Mutations in a minibinder against a carboxymuconolactone decarboxylase family protein

The target is a carboxymuconolactone decarboxylase family protein from Actinomycetes.

Target sequence: MSRIDIPQSIDEAPVASQPVLKEVNIRLGMLPNVFRLLSNSPTVLKGVVDLQNTLSRVLDANTRHALAMGVTEINGCNYCRTAHSFVAANVGKLSLDEIHLNQAGDSSDPKRAAAVKFGRKVTELRGKVSDEDLQEVRAAGYTDAEVLEIVAFSVQTLMTNFINNLADTDVDFPSVEPTAA

Starting binder: NKENEKYRQEIRDLIMVLQNILEQIREAIKDIRKEKPGSPEWEVSIRYLPFLIKRARKTIEEIKEVIKKL

Computed backbone of the complex, before any changes:
């Protein structure tokens, strides 16, 4: 059970949040619990959605999936783990092997592995990474602009990790992990 | 009138949601057909389909409820 009330419908959400929730519902074909949770604050909902839209084209799609999954494991968010791995598998078409690598902070692509390693270190060290860490991500081929994009995407992921951890948000995505049967 | 236009717009929005879900269903079926049966990827797609169908049915019921208000 969520520790913060989750409006059960768009109509039950604050009036100012309703247009943004409708937009999300149309765009995704669903209205994930995290957005209904955020709708309790129209300002926070709008801010999160706008940031996600702004950052939706930074880096390549597979690198964005890897950062979302790798940073989420640092922060330990069960809701986020389930949501991000589901999207990676079904939208991103990533194999389960790649998903498990990304969750561990790695990738089959060495350049992407460097990005997710860096984003996790930024998360762990609260941005205070070493000169060696910065040299490593640059050596992998990331420009200064892309370094900033890795950081921004990592912190965007952290923001919803923290919110879902606080709320203990109920999971509304199927697991990608094989069943025990 | 304005109240009926509100409901008509709500129906249009929900039809757009349903169209998105139906496209996701088509993609899931395509994935199931091309993935090796019993593979981890196939298992993910098999579990995803009932999830999508449930969302489609719920969206259809929401449309029906709004139509009753016209």
């Amino acid at each position: 059970m969520s520790r913060i009330d989750i409006p059960q419908s768009i109509d039950e959400a604050p009036v100012a949040s309703q247009p943004v929730l409708k937009e999300v519902n149309i765009r995704l074909g669903m209205l994930p619990n995290v957005f209904r949770l955020l709708s309790n604050s129209p300002t926070v909902l709008k801010g999160v959605v706008d940031l996600q839209n702004t950052l939706s084209r930074v880096l390549d799609a597979n690198t964005r999936h890897a950062l979302a999954m790798g940073v989420t494991e640092i922060n330990g968010c069960n809701y986020c783990r389930t949501a991000h791995s589901f999207v990676a598998a079904n939208v991103g078409k990533l194999s389960l092997d790649e998903i498990h690598l990304n969750q561990a902070g790695d990738s089959s692509d060495p350049k992407r592995a460097a990005a997710v390693k860096f984003g996790r270190k930024v998360t762990e060290l609260r941005g205070k990474v070493s000169d060696e860490d910065l040299q490593e991500v640059r050596a992998a081929g990331y420009t200064d602009a892309e370094v900033l994009e890795i950081v921004a995407f990592s912190v965007q992921t952290l923001m919803t990790n923290f919110i879902n951890n606080l709320a203990d948000t109920d999971v509304d995505f199927p697991s990608v992990e094989p069943t025990a049967a | 009138n304005k109240e009926n236009e509100k409901y008509r717009q709500e129906i249009r929005d929900l039809i757009m949601v349903l169209q998105n879900i139906l496209e996701q269903i088509r993609e899931a079926i395509k994935d199931i057909r091309k993935e090796k049966p019993g593979s981890p990827e196939w298992e993910v797609s098999i579990r995803y389909l009932p999830f999508l169908i449930k969302r489609a049915r719920k969206t259809i019921e929401e449309i029906k409820e709004v139509i009753k208000k016209l």

All structures and effects on binding here are a model's informed guesses, not measurements.

1. Asn20, in the binder's first helix, hydrogen-bonds to the backbone of target Ile26 and Arg27 and rests against Gly29. Is asparagine 20 to serine likely to harm binding? Yes, the variant is predicted to trail the template, the best design so far. Serine only grazes this stretch, probably because it is too short to make the amide's bonds.

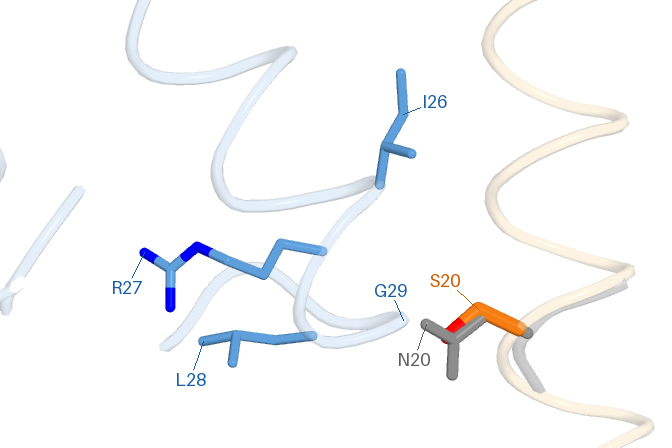
Asparagine 20 to serine beside target Ile26 to Gly29, with the old side chain gray, the new one orange and target residues blue. The close-ups each come from a single predicted structure, whose polar contacts are dashed; the discussion ignores those that don't recur across predictions.

2. Glu43, in the binder's second helix, just brushes target Thr179. Where does glutamate 43 to lysine stand relative to the template? About level in the prediction. Lysine makes no lasting contact, so this position seems too peripheral for a charge reversal to matter.

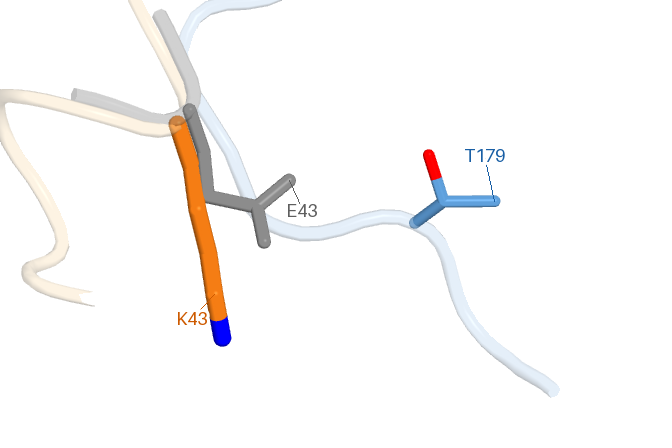
Glutamate 43 to lysine near target Thr179.

3. Should asparagine 20 to phenylalanine, replacing the amide bonded to target Ile26 and Arg27, go forward? No, it is predicted to undermine binding severely. The model finds no reliable placement for the binder. The ring cannot donate those hydrogen bonds and may also be too bulky.

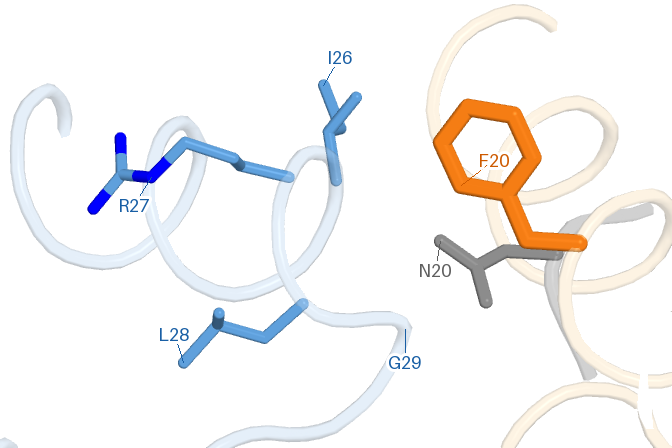
Asparagine 20 to phenylalanine beside target Ile26 to Gly29.

4. Is asparagine 20 to leucine, at the same backbone contact, likely to be harmful? Yes, the predicted loss is large, and again the binding mode is uncertain. Leucine is close to asparagine in size, which suggests that this site needs polar chemistry as well as fit.

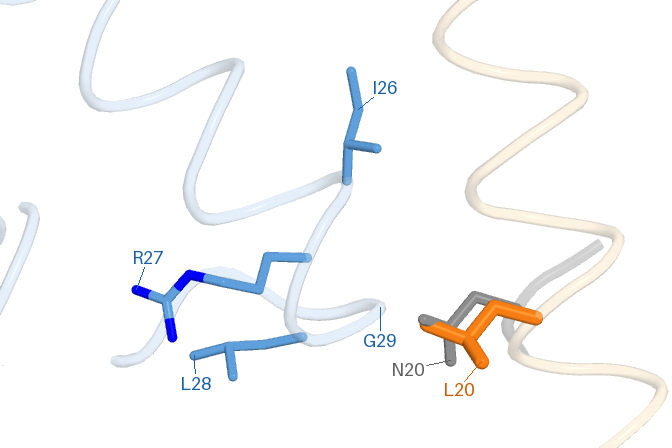
Asparagine 20 to leucine beside target Ile26 to Gly29.

5. Arg47, in the binder's second helix, hydrogen-bonds to the loop backbone of target Ser175, Val176 and Glu177. How does arginine 47 to tyrosine compare with the template? It falls behind in predicted binding. Tyrosine keeps no stable contact, although binder Asp31 now packs against target Lys93. The loop probably suits a long, flexible hydrogen-bond donor better than a rigid ring.

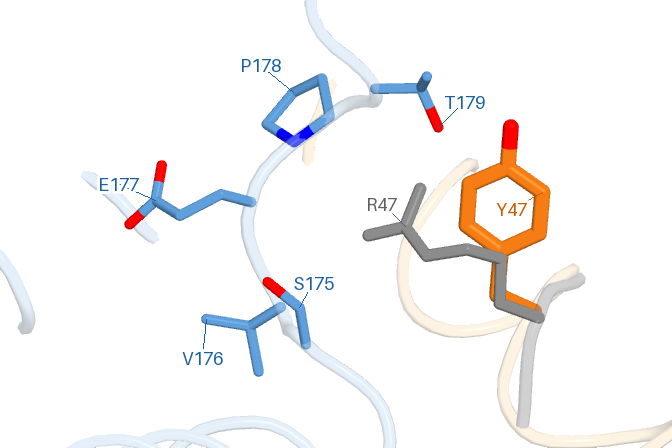
Arginine 47 to tyrosine beside target Ser175 to Thr179.

6. Asp13, in the binder's first helix, lies against target Ile26. Does aspartate 13 to serine belong in the next round? No, modelled binding drops sharply. Serine scarcely reaches target Lys22 and Ile26. Lost packing may contribute, as may lost charge near the lysine, but the contacts do not fully explain so large an effect.

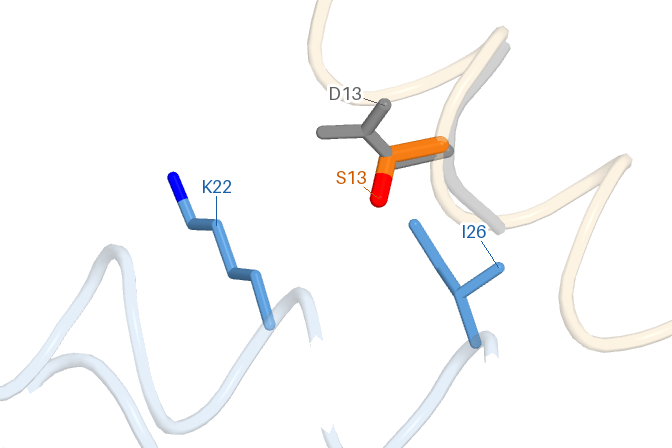
Aspartate 13 to serine near target Lys22 and Ile26.

7. Would aspartate 13 to glycine, removing the side chain that meets target Ile26, hurt binding? Yes, heavily, according to the model, which cannot position the binder with confidence. As with serine, lost reach or charge may be responsible, and glycine could also loosen the helix.

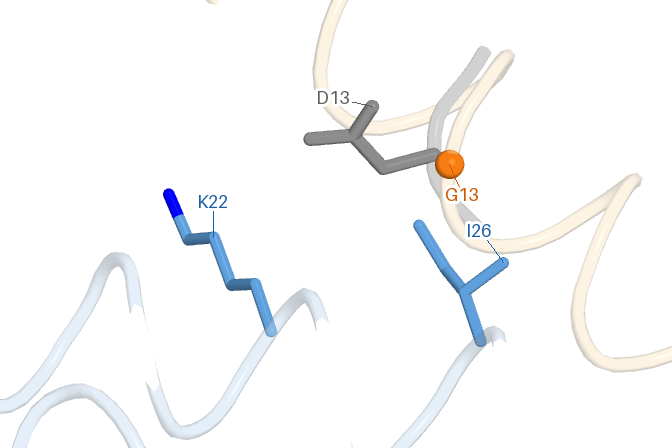
Aspartate 13 to glycine near target Lys22 and Ile26.

8. Pro40, at the start of the binder's second helix, sits against target Leu96. Where does proline 40 to arginine place the variant? Roughly even with the template in computed binding. Arginine keeps that contact and adds a salt bridge to target Asp97. Such a bridge may be worth little where water competes for the charges.

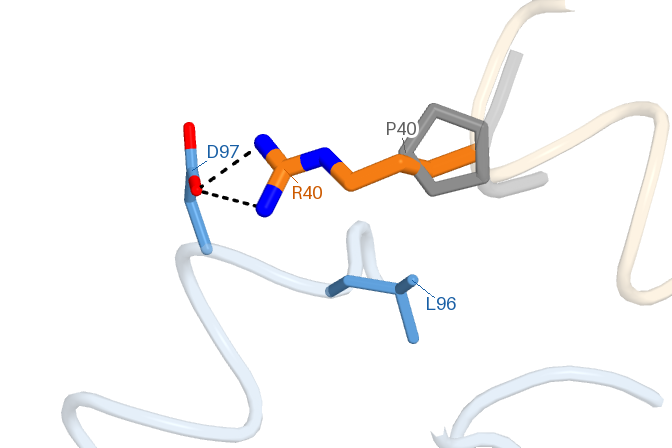
Proline 40 to arginine beside target Leu96 and Asp97.

9. Val17, in the binder's first helix, nestles against target Asn25, Ile26 and Gly29. Should valine 17 to leucine be kept? No, it is expected to weaken binding. Leucine touches the same residues, but contacts shift elsewhere: binder Phe51 loses target Phe86, while binder Val44 gains it. The larger side chain may nudge the whole binder out of position.

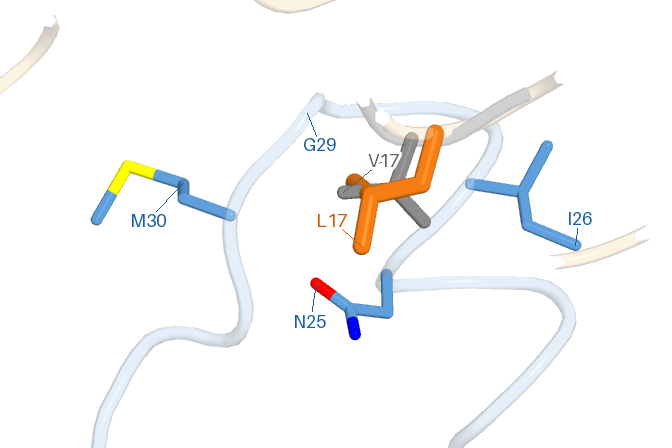
Valine 17 to leucine beside target Asn25, Ile26, Gly29 and Met30.

10. Asp31, late in the binder's first helix, forms a salt bridge with target Lys93. Is aspartate 31 to serine likely to be harmful? No, it is predicted to be about neutral. Serine hydrogen-bonds to the same lysine, so a polar partner appears sufficient even without a charge.

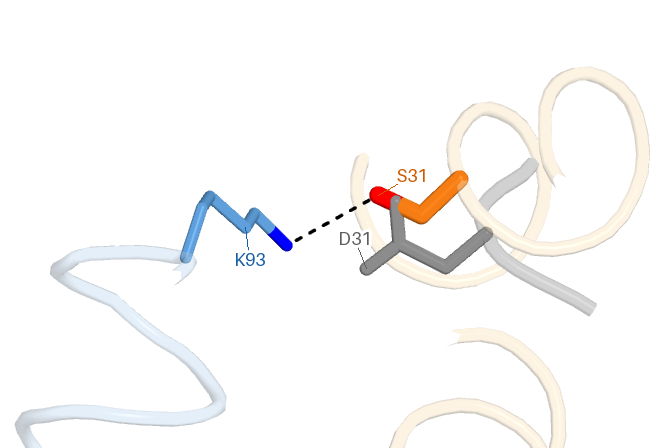
Aspartate 31 to serine beside target Lys93.

11. Glu41, early in the binder's second helix, hydrogen-bonds to the backbone of target Leu96. Where does glutamate 41 to tyrosine stand? Behind the template, the model predicts. Tyrosine instead packs against target Lys93 and Leu94 and bonds to their backbone, while binder Phe51 loses target Met30 and Phe86. The new local contacts seem to come at the expense of hydrophobic packing farther along the helix.

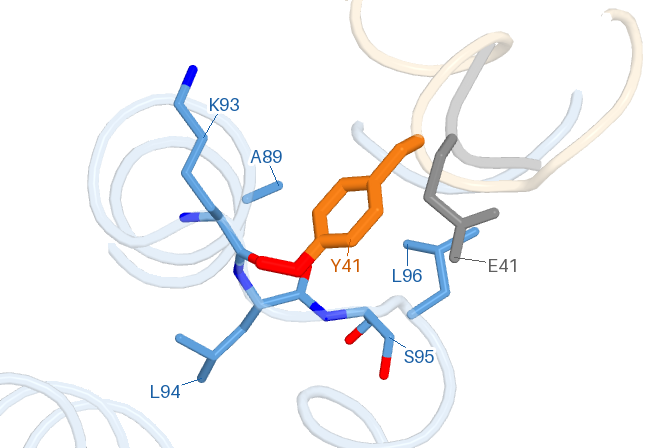
Glutamate 41 to tyrosine near target Ala89 and Lys93 to Leu96.

12. Should proline 40 to leucine, changing the ring that rests on target Leu96, be carried forward? No, predicted binding declines. Leucine still meets Leu96 and binder Arg47 gains a hydrogen bond to target Thr179, but binder Val44 loses target Val176. Since arginine is tolerated here, leucine's branched shape is a likelier cause than the loss of proline.

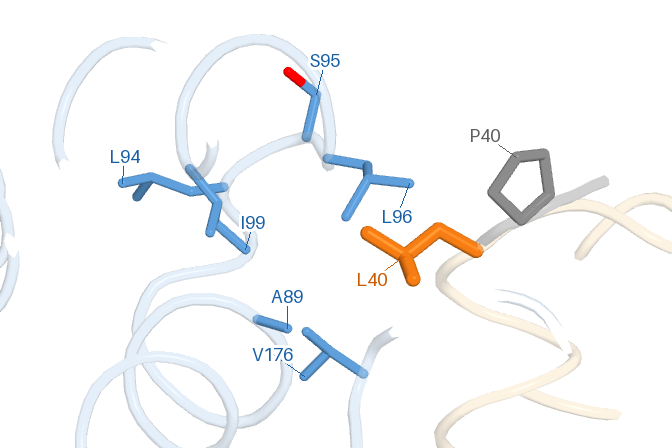
Proline 40 to leucine near target Ala89, Leu94 to Leu96, Ile99 and Val176.

13. Is valine 17 to tyrosine, at the contact with target Asn25, Ile26 and Gly29, likely to damage binding? Yes, the predicted damage is severe, and no dependable bound arrangement emerges. A site that disfavors leucine probably has even less room for an aromatic ring.

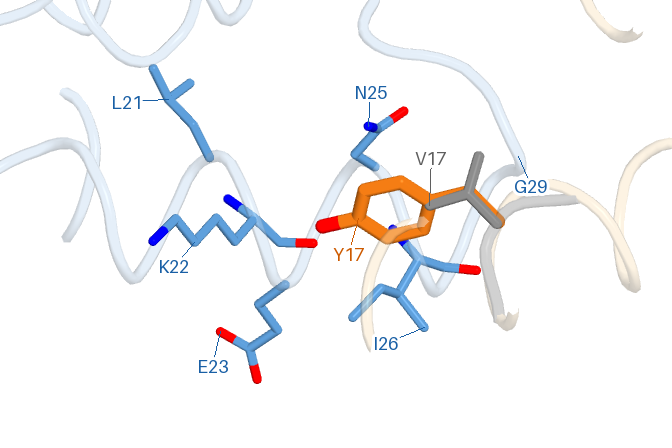
Valine 17 to tyrosine, overlaid on the template's pose, near target Leu21 to Glu23, Asn25, Ile26 and Gly29.

14. How does valine 17 to isoleucine, facing that same target patch, compare with the template? It is far behind in the prediction. Isoleucine retains Asn25, Ile26 and Gly29, so the contacts leave the loss unexplained. All three replacements are larger than valine, however, which suggests a tight size limit.

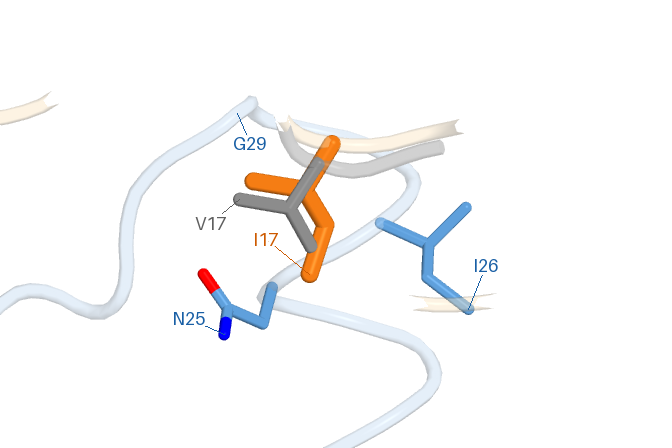
Valine 17 to isoleucine beside target Asn25, Ile26 and Gly29.

15. Tyr48, in the binder's second helix, leans on target Phe86 and Asn90. Does tyrosine 48 to alanine merit another round? It is optional: predicted binding hardly changes, and the template stays. Alanine still touches Phe86, and binder Glu41 picks up target Ser95. The ring apparently adds little that a small adjustment cannot replace.

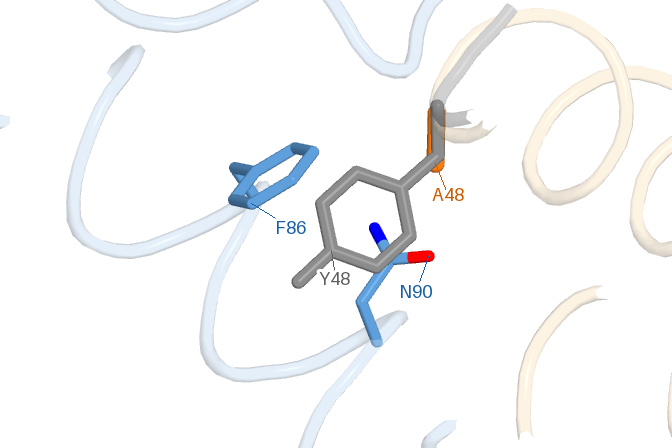
Tyrosine 48 to alanine beside target Phe86 and Asn90.

16. Ile21, in the binder's first helix, contacts target Gly29. Would isoleucine 21 to tyrosine harm binding? Yes, greatly in the prediction, which leaves the binder's placement in doubt. Glycine lets the helix approach the target backbone closely, and a large ring may prevent that.

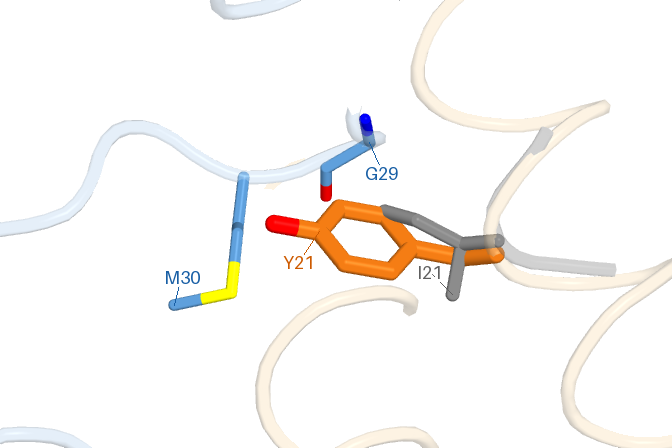
Isoleucine 21 to tyrosine, overlaid on the template's pose, near target Gly29 and Met30.

17. Arg55, in the binder's second helix, hydrogen-bonds to the backbone of target Gly29 and lies against Met30. Where does arginine 55 to tyrosine stand? Ahead in predicted binding, so this variant becomes the template. Tyrosine gives up the hydrogen bond but keeps Met30. Binder Gln24 now bonds to target Asn90, and binder Tyr48 reaches target Ala89 and Pro174. Aromatic rings pair well with methionine, and this one may let both helices settle more snugly.

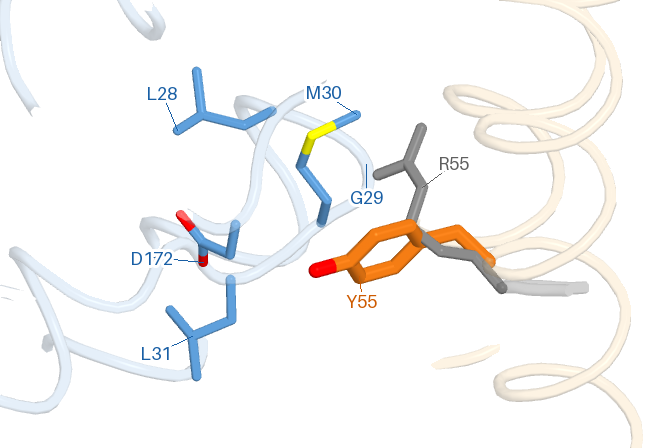
Arginine 55 to tyrosine near target Leu28 to Leu31 and Asp172.

18. In the template carrying Tyr55, binder Glu41 only skims target Ser95 and Leu96. Should glutamate 41 to aspartate go forward? Yes, it is predicted to strengthen binding, and it joins the template. Aspartate packs against Ser95 and hydrogen-bonds to the Leu96 backbone, although binder Arg47 loses its bond to target Glu177. The shorter side chain probably holds its carboxylate at a better distance, with less flexibility to give up.

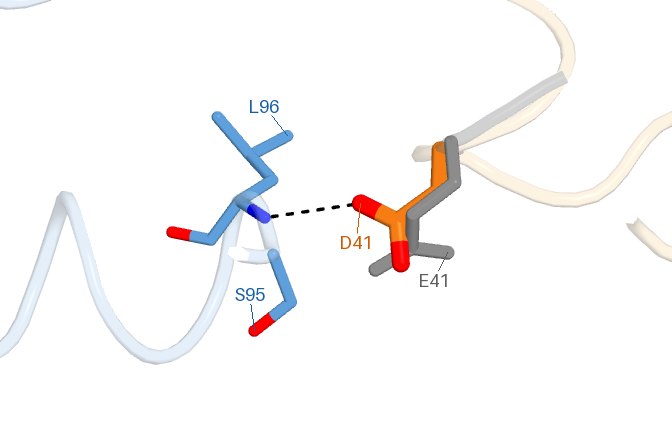
Glutamate 41 to aspartate beside target Ser95 and Leu96.

The best design combines arginine 55 to tyrosine with glutamate 41 to aspartate. Its predicted binding is far better than that of the starting binder, and its interface is modelled with confidence.

Final binder: NKENEKYRQEIRDLIMVLQNILEQIREAIKDIRKEKPGSPDWEVSIRYLPFLIKYARKTIEEIKEVIKKL

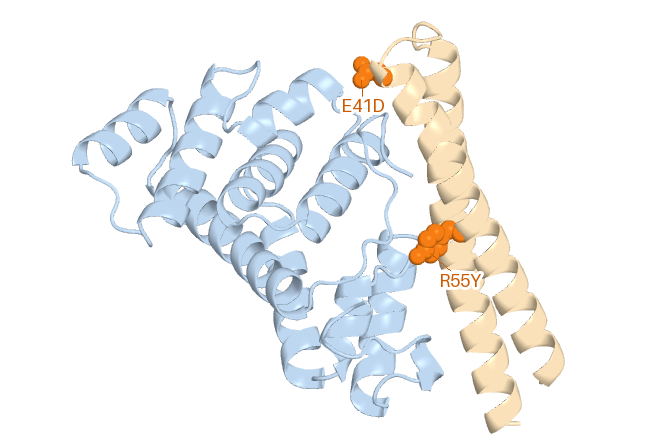
The final complex, with the target pale blue, the binder pale orange and the side chains that differ from the start as orange spheres.

What does this target want from a binder? Along target Asn25 to Gly29, the predictions favor an exact fit from the first helix: aspartate at 13, compact valine at 17 and asparagine at 20 to bond with the backbone. They disfavor shrinking 13, enlarging 17, making 20 shorter or hydrophobic, and putting tyrosine at 21.

On the binder's second helix, they favor tyrosine at 55 against target Met30, a short acid at 41 against the Leu96 backbone, and arginine at 47 for the Ser175 and Val176 backbone. Tyrosine at 41 or 47 and leucine at 40 are disfavored. Binder Phe51 and Val44 are never mutated, but their hydrophobic contacts look worth preserving, since several variants with weaker predicted binding lose some of them. Binder positions 31, 43 and 48 each tolerate the mutation tried in the starting design, and an added salt bridge at 40 brings no clear predicted gain.